# An antibody Fv against a cyanobacterial peptide-binding protein

This site asks a binder to cover greasy side chains while also satisfying the charges and backbone groups that lie among them. A loop containing tryptophan, arginine, leucine and prolines runs beside helical and strand surfaces, and any polar group buried there gives up water and needs a new partner. The target comes from the substrate-binding protein of a peptide ABC transporter in Cyanophyceae.

Target sequence: MTSENTPFNLLQSSPDRGNLKVIAFGDPKVVENYILTQYRLGYAEVNEWSRPLPTTNPGEVMSILIKRVSLDKS

Starting Fv: VH: QVQLQQSGAELMNPGASVKISCKSTGYIYIFIYIEWVKQRPGHGLEWMGEINPEEGATNHNEKFKGKAIFTADASSNTAYMELSSLTSEDSAVYYCARSDIFKPEYLDYWGQGTLVTVSA VL: DVLMTQTPLSLPVSLGDQASISCRSSQTVSYGGGVYYLEWYLQKPGQSPKLLIYKASNRASGVPDRVSGSGSGTDFTLKISRVEAEDLGVYYCFQSYFTPLTFGGGTKLEIK

Predicted complex (target, then binder):
């Protein structure tokens, strides 16, 4: 059981799934712009990002990308 | 399978407070969100707010700020909602629902509902 | 707040009919990229709601392929190609993008 209110709970408590986890925090429009930029660059589909989620900071959102990345394609 | 078990029906006097529990058989960890939903007789579903039990982050529907308080004990896999200053408008079935953000489905598990009846 | 407008309020059908339920959001519920944070739930009498469709068009586990979701922008549709008794109940659309999260008013699918 992870401690409540620790800033690193997300990193310590995560299930062992996938190769990459990316968490974007910020103003909602900035997070949206980041997600769309990743989509336009072809790195991640929008559906790989979670809905906007609450943080402990008012006016801030976060979104979580869980992505499987293969580093050996040969 | 994750199941959500809510506490039993409550018959309350006006002005009292009630605390509803929502216990998950699945482990609660930092990617779990619990949502609370109100359904009055003859009315539809109304989102009340949400909590991340591990971090304590919450959002409220503005309508229910001051009415509902969300808490959780992640170690017991249980979330709570406390309703205060009860009136007849608070008579409803209250649901909890759960999502694991690692899954694309949203609110894929729901509790059985808790009927709160506030006497006139 | 994002207003979710469902039509019709009541949809009487005969078993075996097609059914179509409309949901309109007052704002686009998306980061962009054609992905909409829009869900459909079915609540049968005396039961909790059950997830049918997520992100506008994806069927939840165990939902038969006669149930489908579609839409874009602010206009979304749930279709049932051949209504069975197990499909009867109240259908709700739901947007999970903007706080407060909001349900549509519901559509009761019932026998004529």
């Amino acid at each position: 059981m992870t401690s409540e209110n620790t800033p690193f709970n997300l990193l310590q408590s995560s299930p062992d799934r996938g190769n990459l986890k990316v968490i974007a925090f910020g103003d909602p429009k900035v997070v949206e712009n980041y997600i769309l930029t990743q989509y336009r660059l072809g790195y991640a589909e929008v559906n790989e990002w979670s809905r906007p989620l609450p943080t402990t900071n008012p006016g801030e959102v976060m979104s979580i990308l869980i992505k499987r990345v293969s580093l050996d394609k040969s | 399978q994750v199941q959500l078990q809510q506490s039993g029906a409550e018959l309350m006097n006006p002005g009292a407070s009630v605390k509803i529990s929502c216990k998950s058989t699945g482990y609660i960890y930092i990617f779990i969100y619990i949502e609370w939903v109100k359904q009055r007789p003859g009315h539809g579903l109304e989102w009340m707010g949400e909590i991340n039990p591990e971090e304590g982050a919450t959002n409220h529907n503005e309508k229910f700020k001051g009415k509902a308080i969300f808490t959780a004990d992640a170690s017991s896999n249980t979330a709570y909602m406390e309703l205060s200053s009860l009136t007849s408008e608070d008579s409803a079935v209250y649901y909890c629902a759960r999502s694991d953000i690692f899954k694309p489905e949203y609110l894929d598990y729901w509790g059985q509902g808790t009927l709160v009846t506030v006497s006139a | 707040d994002v207003l979710m407008t469902q039509t019709p309020l009541s949809l009487p059908v005969s078993l075996g009919d097609q059914a179509s339920i409309s949901c309109r959001s007052s704002q686009t519920v998306s980061y962009g990229g054609g992905v909409y944070y829009l869900e459909w739930y079915l609540q049968k009498p005396g039961q909790s709601p059950k997830l049918l469709i997520y992100k506008a068009s994806n069927r939840a586990s165990g939902v038969p392929d006669r149930v489908s979701g579609s839409g874009s922008g602010t206009d979304f549709t749930l279709k049932i190609s051949r209504v069975e008794a197990e499909d009867l109940g109240v259908y709700y659309c739901f947007q999970s993008y903007f706080t407060p999260l909001t349900f549509g008013g519901g559509t009761k699918l019932e026998i004529k």

Every structure here is a model, and whether a mutation helps, hurts or preserves binding is computed rather than measured. Numbering is sequential along each chain, and binder residues are marked VH or VL. Each variant is built on and compared with the reference, the best design so far.

## The VL loops and VH CDR3

With isoleucine in place of both VL Val35 and VL Leu101, the predicted effect on binding is unfavorable. The valine lies against target Val46 and Asn47, and the leucine against target Arg51. The variant cannot be placed reliably, so although either change of shape could spoil the fit, I can't say which does.

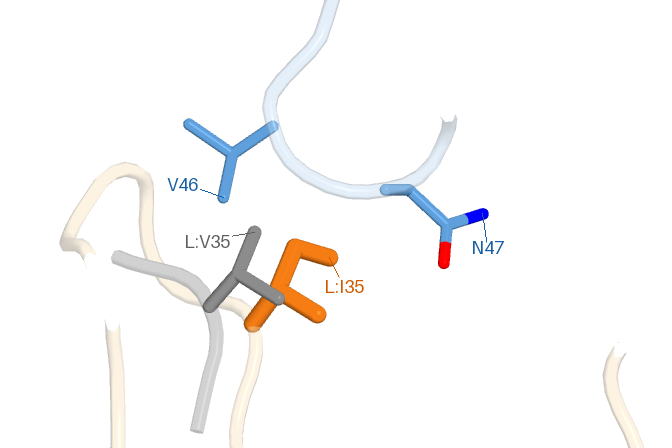
Isoleucine in place of VL Val35 near target Val46 and Asn47, with the old side chain gray, the new one orange and the target blue. Dashes in these pictures mark polar contacts in a single prediction; a bond that most other predictions lack is treated as absent in the text.

I'd call glycine in place of VL Ser96 a predicted loser. The serine only grazes target Arg51, and the variant has no dependable pose. So small a contact explains little, though glycine may make VL CDR3 too flexible.

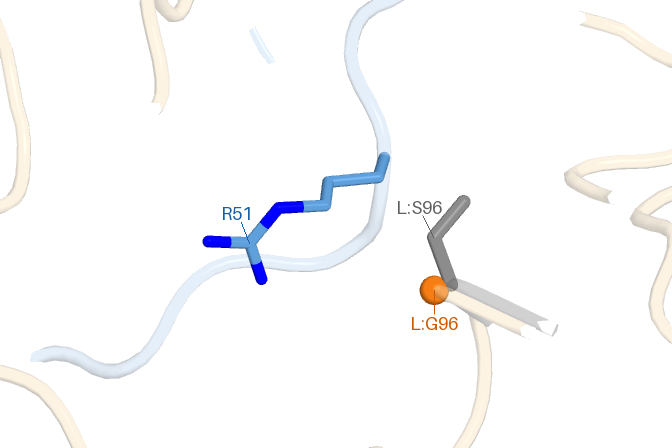
Glycine in place of VL Ser96, beside target Arg51.

With alanine in place of VH Ile101, the Fv is expected to hold the target more tightly, and this becomes the reference. The isoleucine presses against target Leu53, whereas alanine just brushes Ser50, Leu53 and Ile64. Since less contact does better, I suspect the branched side chain crowds this spot.

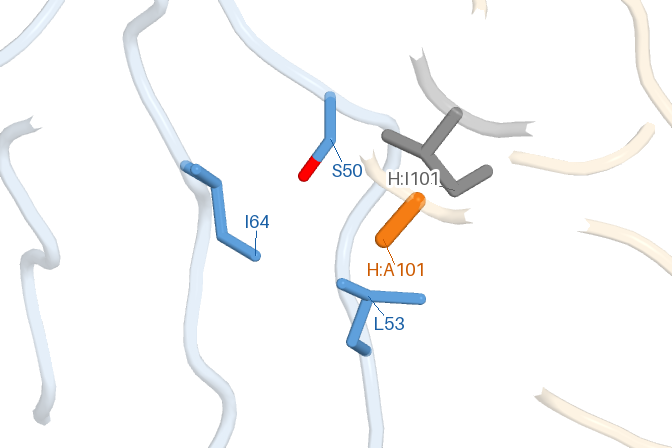
Alanine in place of VH Ile101, with target Ser50, Leu53 and Ile64.

When you put phenylalanine in place of both VL Tyr31 and VL Gly32, predicted affinity falls steeply. The tyrosine nestles among target Glu32, Ile35, Val46 and Pro52, hydrogen bonding to Ser63 and the Ser50 backbone. The glycine skims target Leu36 and Val46. No reliable pose emerges, and either the missing hydroxyl or the added bulk could be responsible.

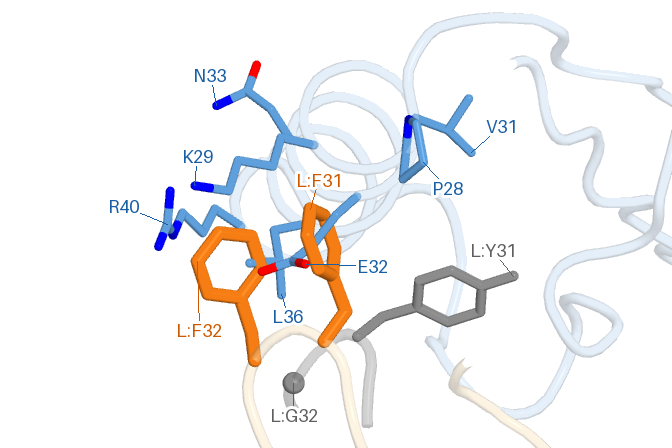
Phenylalanines at VL 31 and 32, laid onto the reference pose near target Glu32, Leu36 and Arg40.

For serine in place of VL Gly32 with phenylalanine in place of VL Ser96, the computed verdict is strongly unfavorable. Both original residues are small and meet the target lightly, the glycine at Leu36 and Val46, the serine at Arg51 and Pro52. One or both may lack room to grow, but the model offers no trustworthy arrangement to inspect.

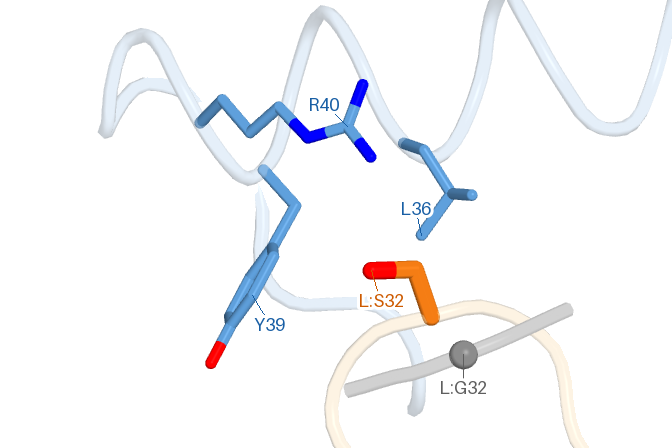
Serine in place of VL Gly32, laid onto the reference pose near target Leu36, Tyr39 and Arg40.

## Across the VH loops

I'd call threonine in place of VH Ile30 neutral for predicted binding. The isoleucine rests on target Leu10, while threonine makes no lasting contact. The pose shifts, VH Phe31 leaves target Ile23, and VH Tyr33 gains a hydrogen bond to the target Pro54 backbone. These changes may offset one another, and the reference stays.

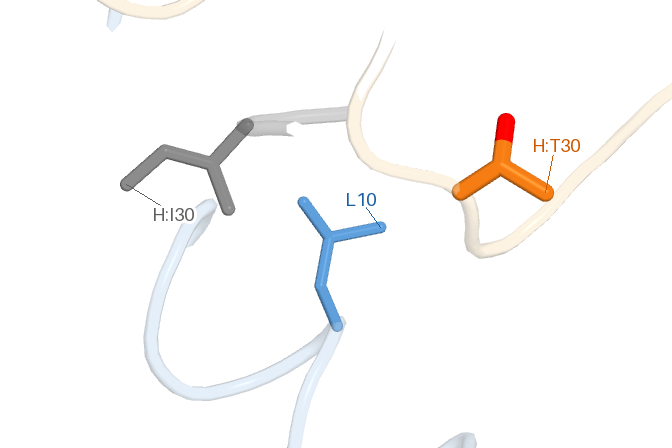
Threonine in place of VH Ile30 near target Leu10, with the old binder laid onto the new pose.

With tryptophan in place of VH Asn59 and methionine in place of VL Gly32, the modelled grip is far looser. The asparagine lies against target Pro54 and the glycine near Leu36 and Val46. Both replacements are much larger, so crowding is plausible, though the pose is too uncertain to locate it.

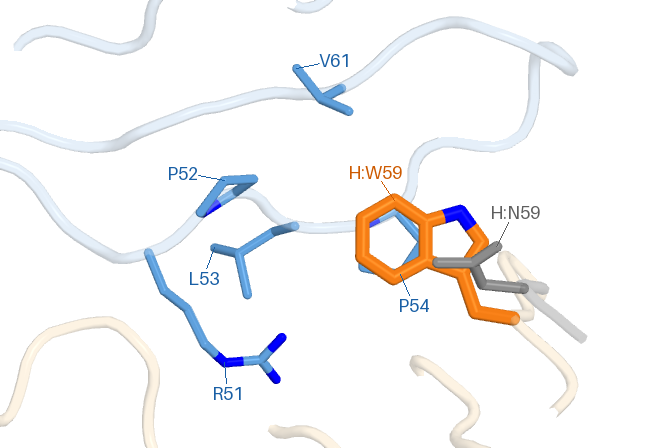
Tryptophan in place of VH Asn59, alongside target Arg51 through Pro54 and Val61.

Put glycine in place of VH Lys103 and predicted affinity holds. Neither residue engages the target consistently, which probably explains the tolerance. VH Tyr33 again picks up its bond to the target Pro54 backbone without a net benefit, and the mutation is not kept.

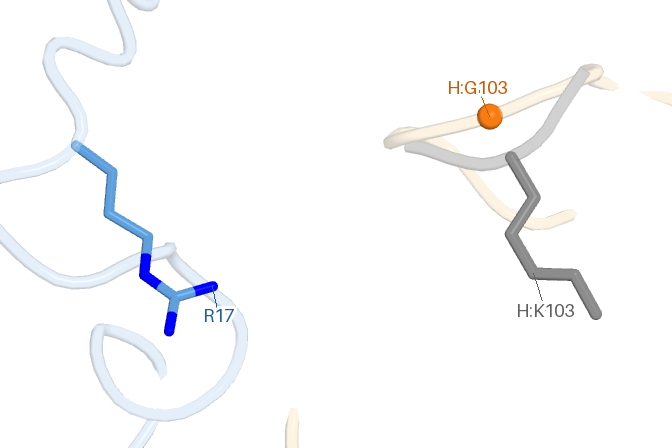
Glycine in place of VH Lys103, with target Arg17.

## The pocket around VL Tyr31

For phenylalanine in place of VL Tyr31 on its own, the prediction is strongly unfavorable. The ring still meets target Glu32, Ile35, Val46 and Pro52, but the hydrogen bonds to Ser63 and the Ser50 backbone disappear. The bond that VH Tyr33 gains to target Pro54 does not compensate. I infer that the hydroxyl is crucial, perhaps because its partners are otherwise left buried and unsatisfied. Its loss could also suffice to explain the earlier double phenylalanine result.

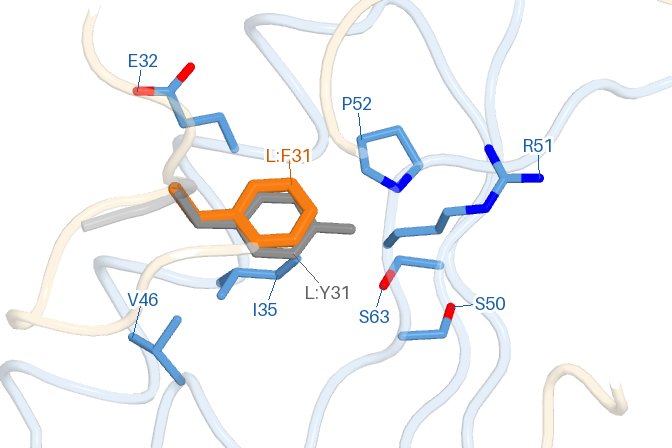
Phenylalanine in place of VL Tyr31, among target Glu32, Ile35, Val46, Ser50, Pro52 and Ser63.

I'd call isoleucine in place of VH Ala101, together with phenylalanine in place of VL Tyr31, a heavy predicted loser. This restores the bulk beside target Leu53 and removes the hydroxyl serving Ser50 and Ser63. No convincing pose results, but each change is already unfavorable separately.

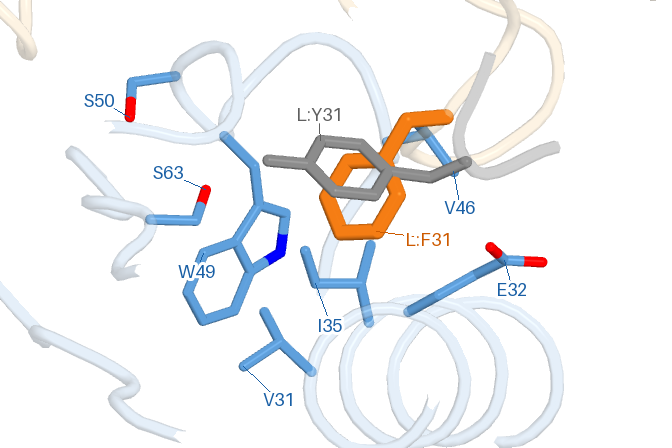
Phenylalanine in place of VL Tyr31, laid onto the reference pose near target Glu32, Ser50 and Ser63.

## Target Arg51 and its flanks

With alanine in place of VL Ser96 and glutamate in place of VL Leu101, the Fv is expected to hold on about as tightly as the reference, which stays. Alanine keeps the serine's light touch on target Arg51 and Pro52. Glutamate turns a glancing contact with Arg51 into a salt bridge, and VH Ala101 settles against target Leu53. The arginine already has acidic partners, so another may barely repay the cost of shedding water.

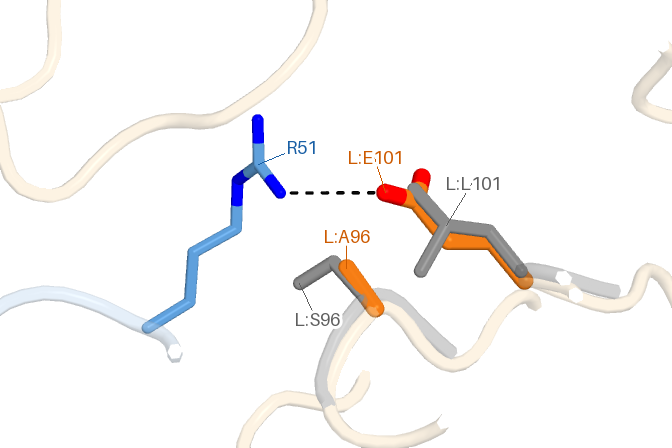
Alanine in place of VL Ser96 and glutamate in place of VL Leu101, beside target Arg51.

When you put histidine in place of VH Tyr106 and alanine in place of VL Gly33, predicted affinity rises, and both mutations enter the reference. Histidine, like tyrosine, lies against target Arg51 and hydrogen bonds to it. Where glycine only skims target Leu36, Tyr39 and Val46, alanine sits firmly against the last two. A methyl filling a hydrophobic gap is an appealing explanation, but neither mutation is tested alone.

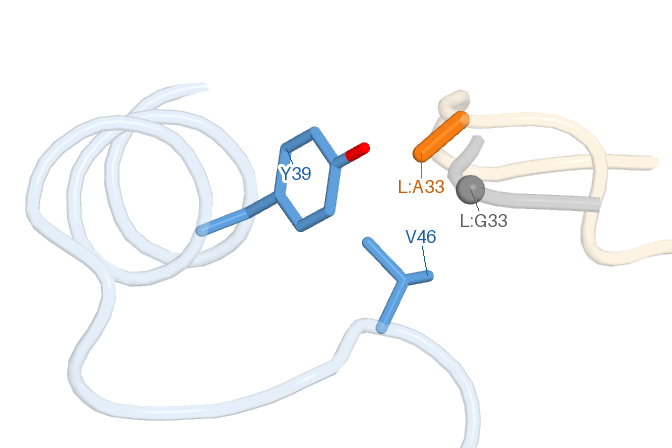
Alanine in place of VL Gly33, with target Tyr39 and Val46.

For aspartate in place of VH Glu35 with glycine in place of VH Thr58, the computed call is favorable, and this pair is carried forward too. The shorter acid loses glutamate's salt bridge to target Arg51, while glycine, like threonine, only grazes target Pro54. VH Ala57 gains contact with that proline, and VL Tyr97 loses a hydrogen bond to target Glu32. VH CDR2 may seat better, but the contacts don't really account for the gain.

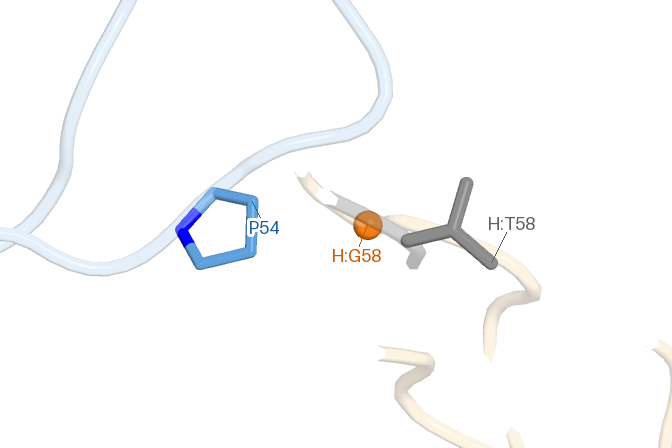
Glycine in place of VH Thr58, beside target Pro54.

## The tyrosines of the CDR1 loops

I'd call phenylalanine in place of VH Tyr33 neutral in the prediction, and the reference is unchanged. The ring still covers target Leu53 and Pro54 and now reaches Met62, while VH Phe102 loses target Leu10. This position seems to work through its ring, consistent with the lack of net gain when its backbone bond appears in other variants.

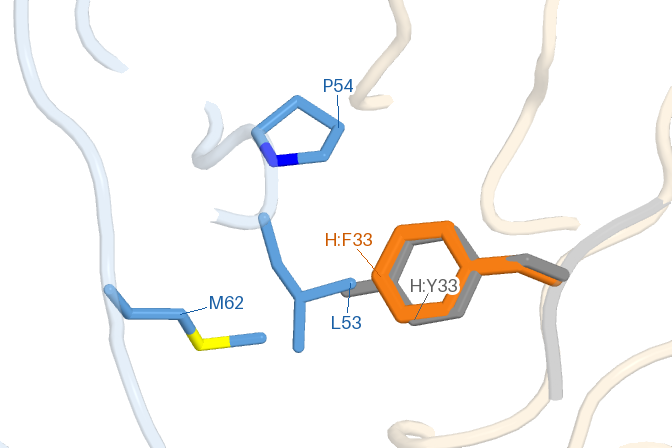
Phenylalanine in place of VH Tyr33, with target Leu53, Pro54 and Met62.

With valine in place of VH Tyr27 and tryptophan in place of VL Leu101, the expected hold is much weaker. The tyrosine lies across target Asn5 and Pro7, and valine does not maintain that contact. Tryptophan makes fuller contact with target Arg51 than leucine does, yet may crowd its other partners. Either change could carry the loss.

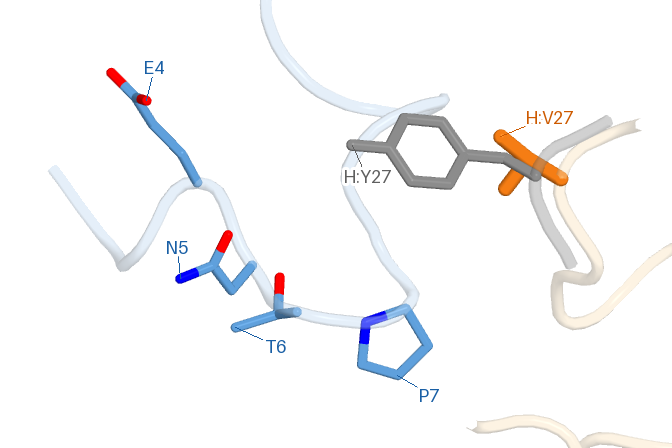
Valine in place of VH Tyr27, near target Glu4 through Pro7.

Put isoleucine in place of VL Tyr31 and modelled affinity drops sharply. It keeps target Glu32, Ile35 and Val46 but loses Pro52 and the bonds to Ser50 and Ser63. New contacts from VH Phe31 to target Met62 and VH Tyr33 to the Pro54 backbone do not rescue it. As with phenylalanine, hydrophobic contact alone appears insufficient.

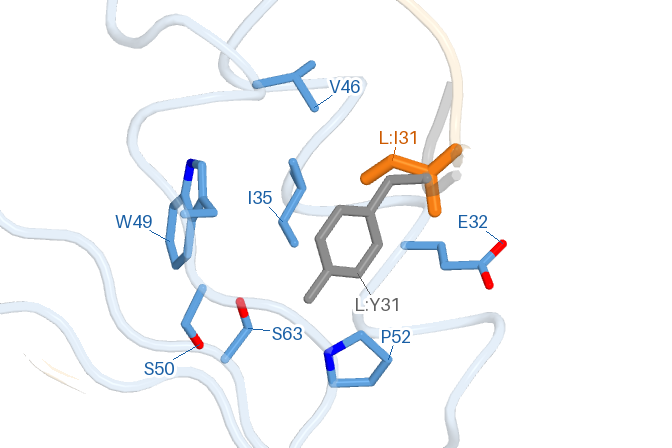
Isoleucine in place of VL Tyr31, among target Glu32, Ile35, Val46, Ser50, Pro52 and Ser63.

For valine in place of VL Tyr37, the predicted effect is strongly unfavorable. The tyrosine lies along target Ser50 and Arg51 and hydrogen bonds to the Trp49 backbone, whereas valine scarcely reaches Arg51. Ring and hydroxyl go together here, so their contributions can't be separated.

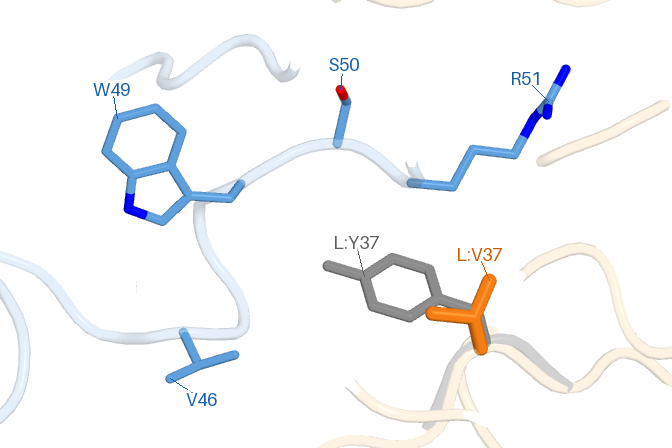
Valine in place of VL Tyr37, near target Val46, Trp49, Ser50 and Arg51.

## The whole interface

The best design carries Asp35, Gly58, Ala101 and His106 in VH and Ala33 in VL. It has a confidently modelled interface and is predicted to bind far better than the starting Fv.

Final Fv: VH: QVQLQQSGAELMNPGASVKISCKSTGYIYIFIYIDWVKQRPGHGLEWMGEINPEEGAGNHNEKFKGKAIFTADASSNTAYMELSSLTSEDSAVYYCARSDAFKPEHLDYWGQGTLVTVSA VL: DVLMTQTPLSLPVSLGDQASISCRSSQTVSYGAGVYYLEWYLQKPGQSPKLLIYKASNRASGVPDRVSGSGSGTDFTLKISRVEAEDLGVYYCFQSYFTPLTFGGGTKLEIK

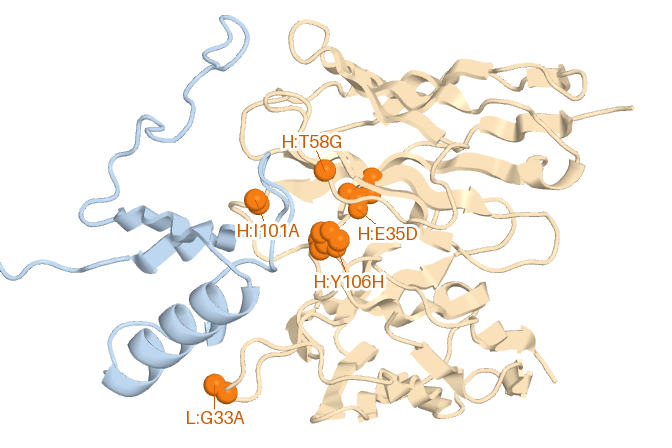
The final complex, with the target pale blue, the binder pale orange and side chains that differ from the start as orange spheres.

The predictions favor tyrosines at VL 31 and VL 37, whose rings lie against the target while their hydroxyls reach Ser63 and the backbone of Trp49 and Ser50. Target Arg51 is well served by VH Glu50 and a hydrogen-bonding ring at VH 106, with no evident need for more acids. Target Leu53 and Pro54 take an aromatic at VH 33, hydroxyl optional. VH Phe31 and VH Phe102 cover the hydrophobic surface around target Leu10 and Ile64, though neither is tested by mutation.

Small residues are favored at VH 101 and, on evidence from paired mutations, at VL 33 and VH 58. Avoid purely hydrophobic replacements for VL Tyr31, shortening VL Tyr37, and glycine at VL 96. More tentatively, keep VH Tyr27 and avoid enlarging VL Gly32 or putting large aromatics at VH 59, VL 96 or VL 101, since those changes appear only in pairs that fare poorly.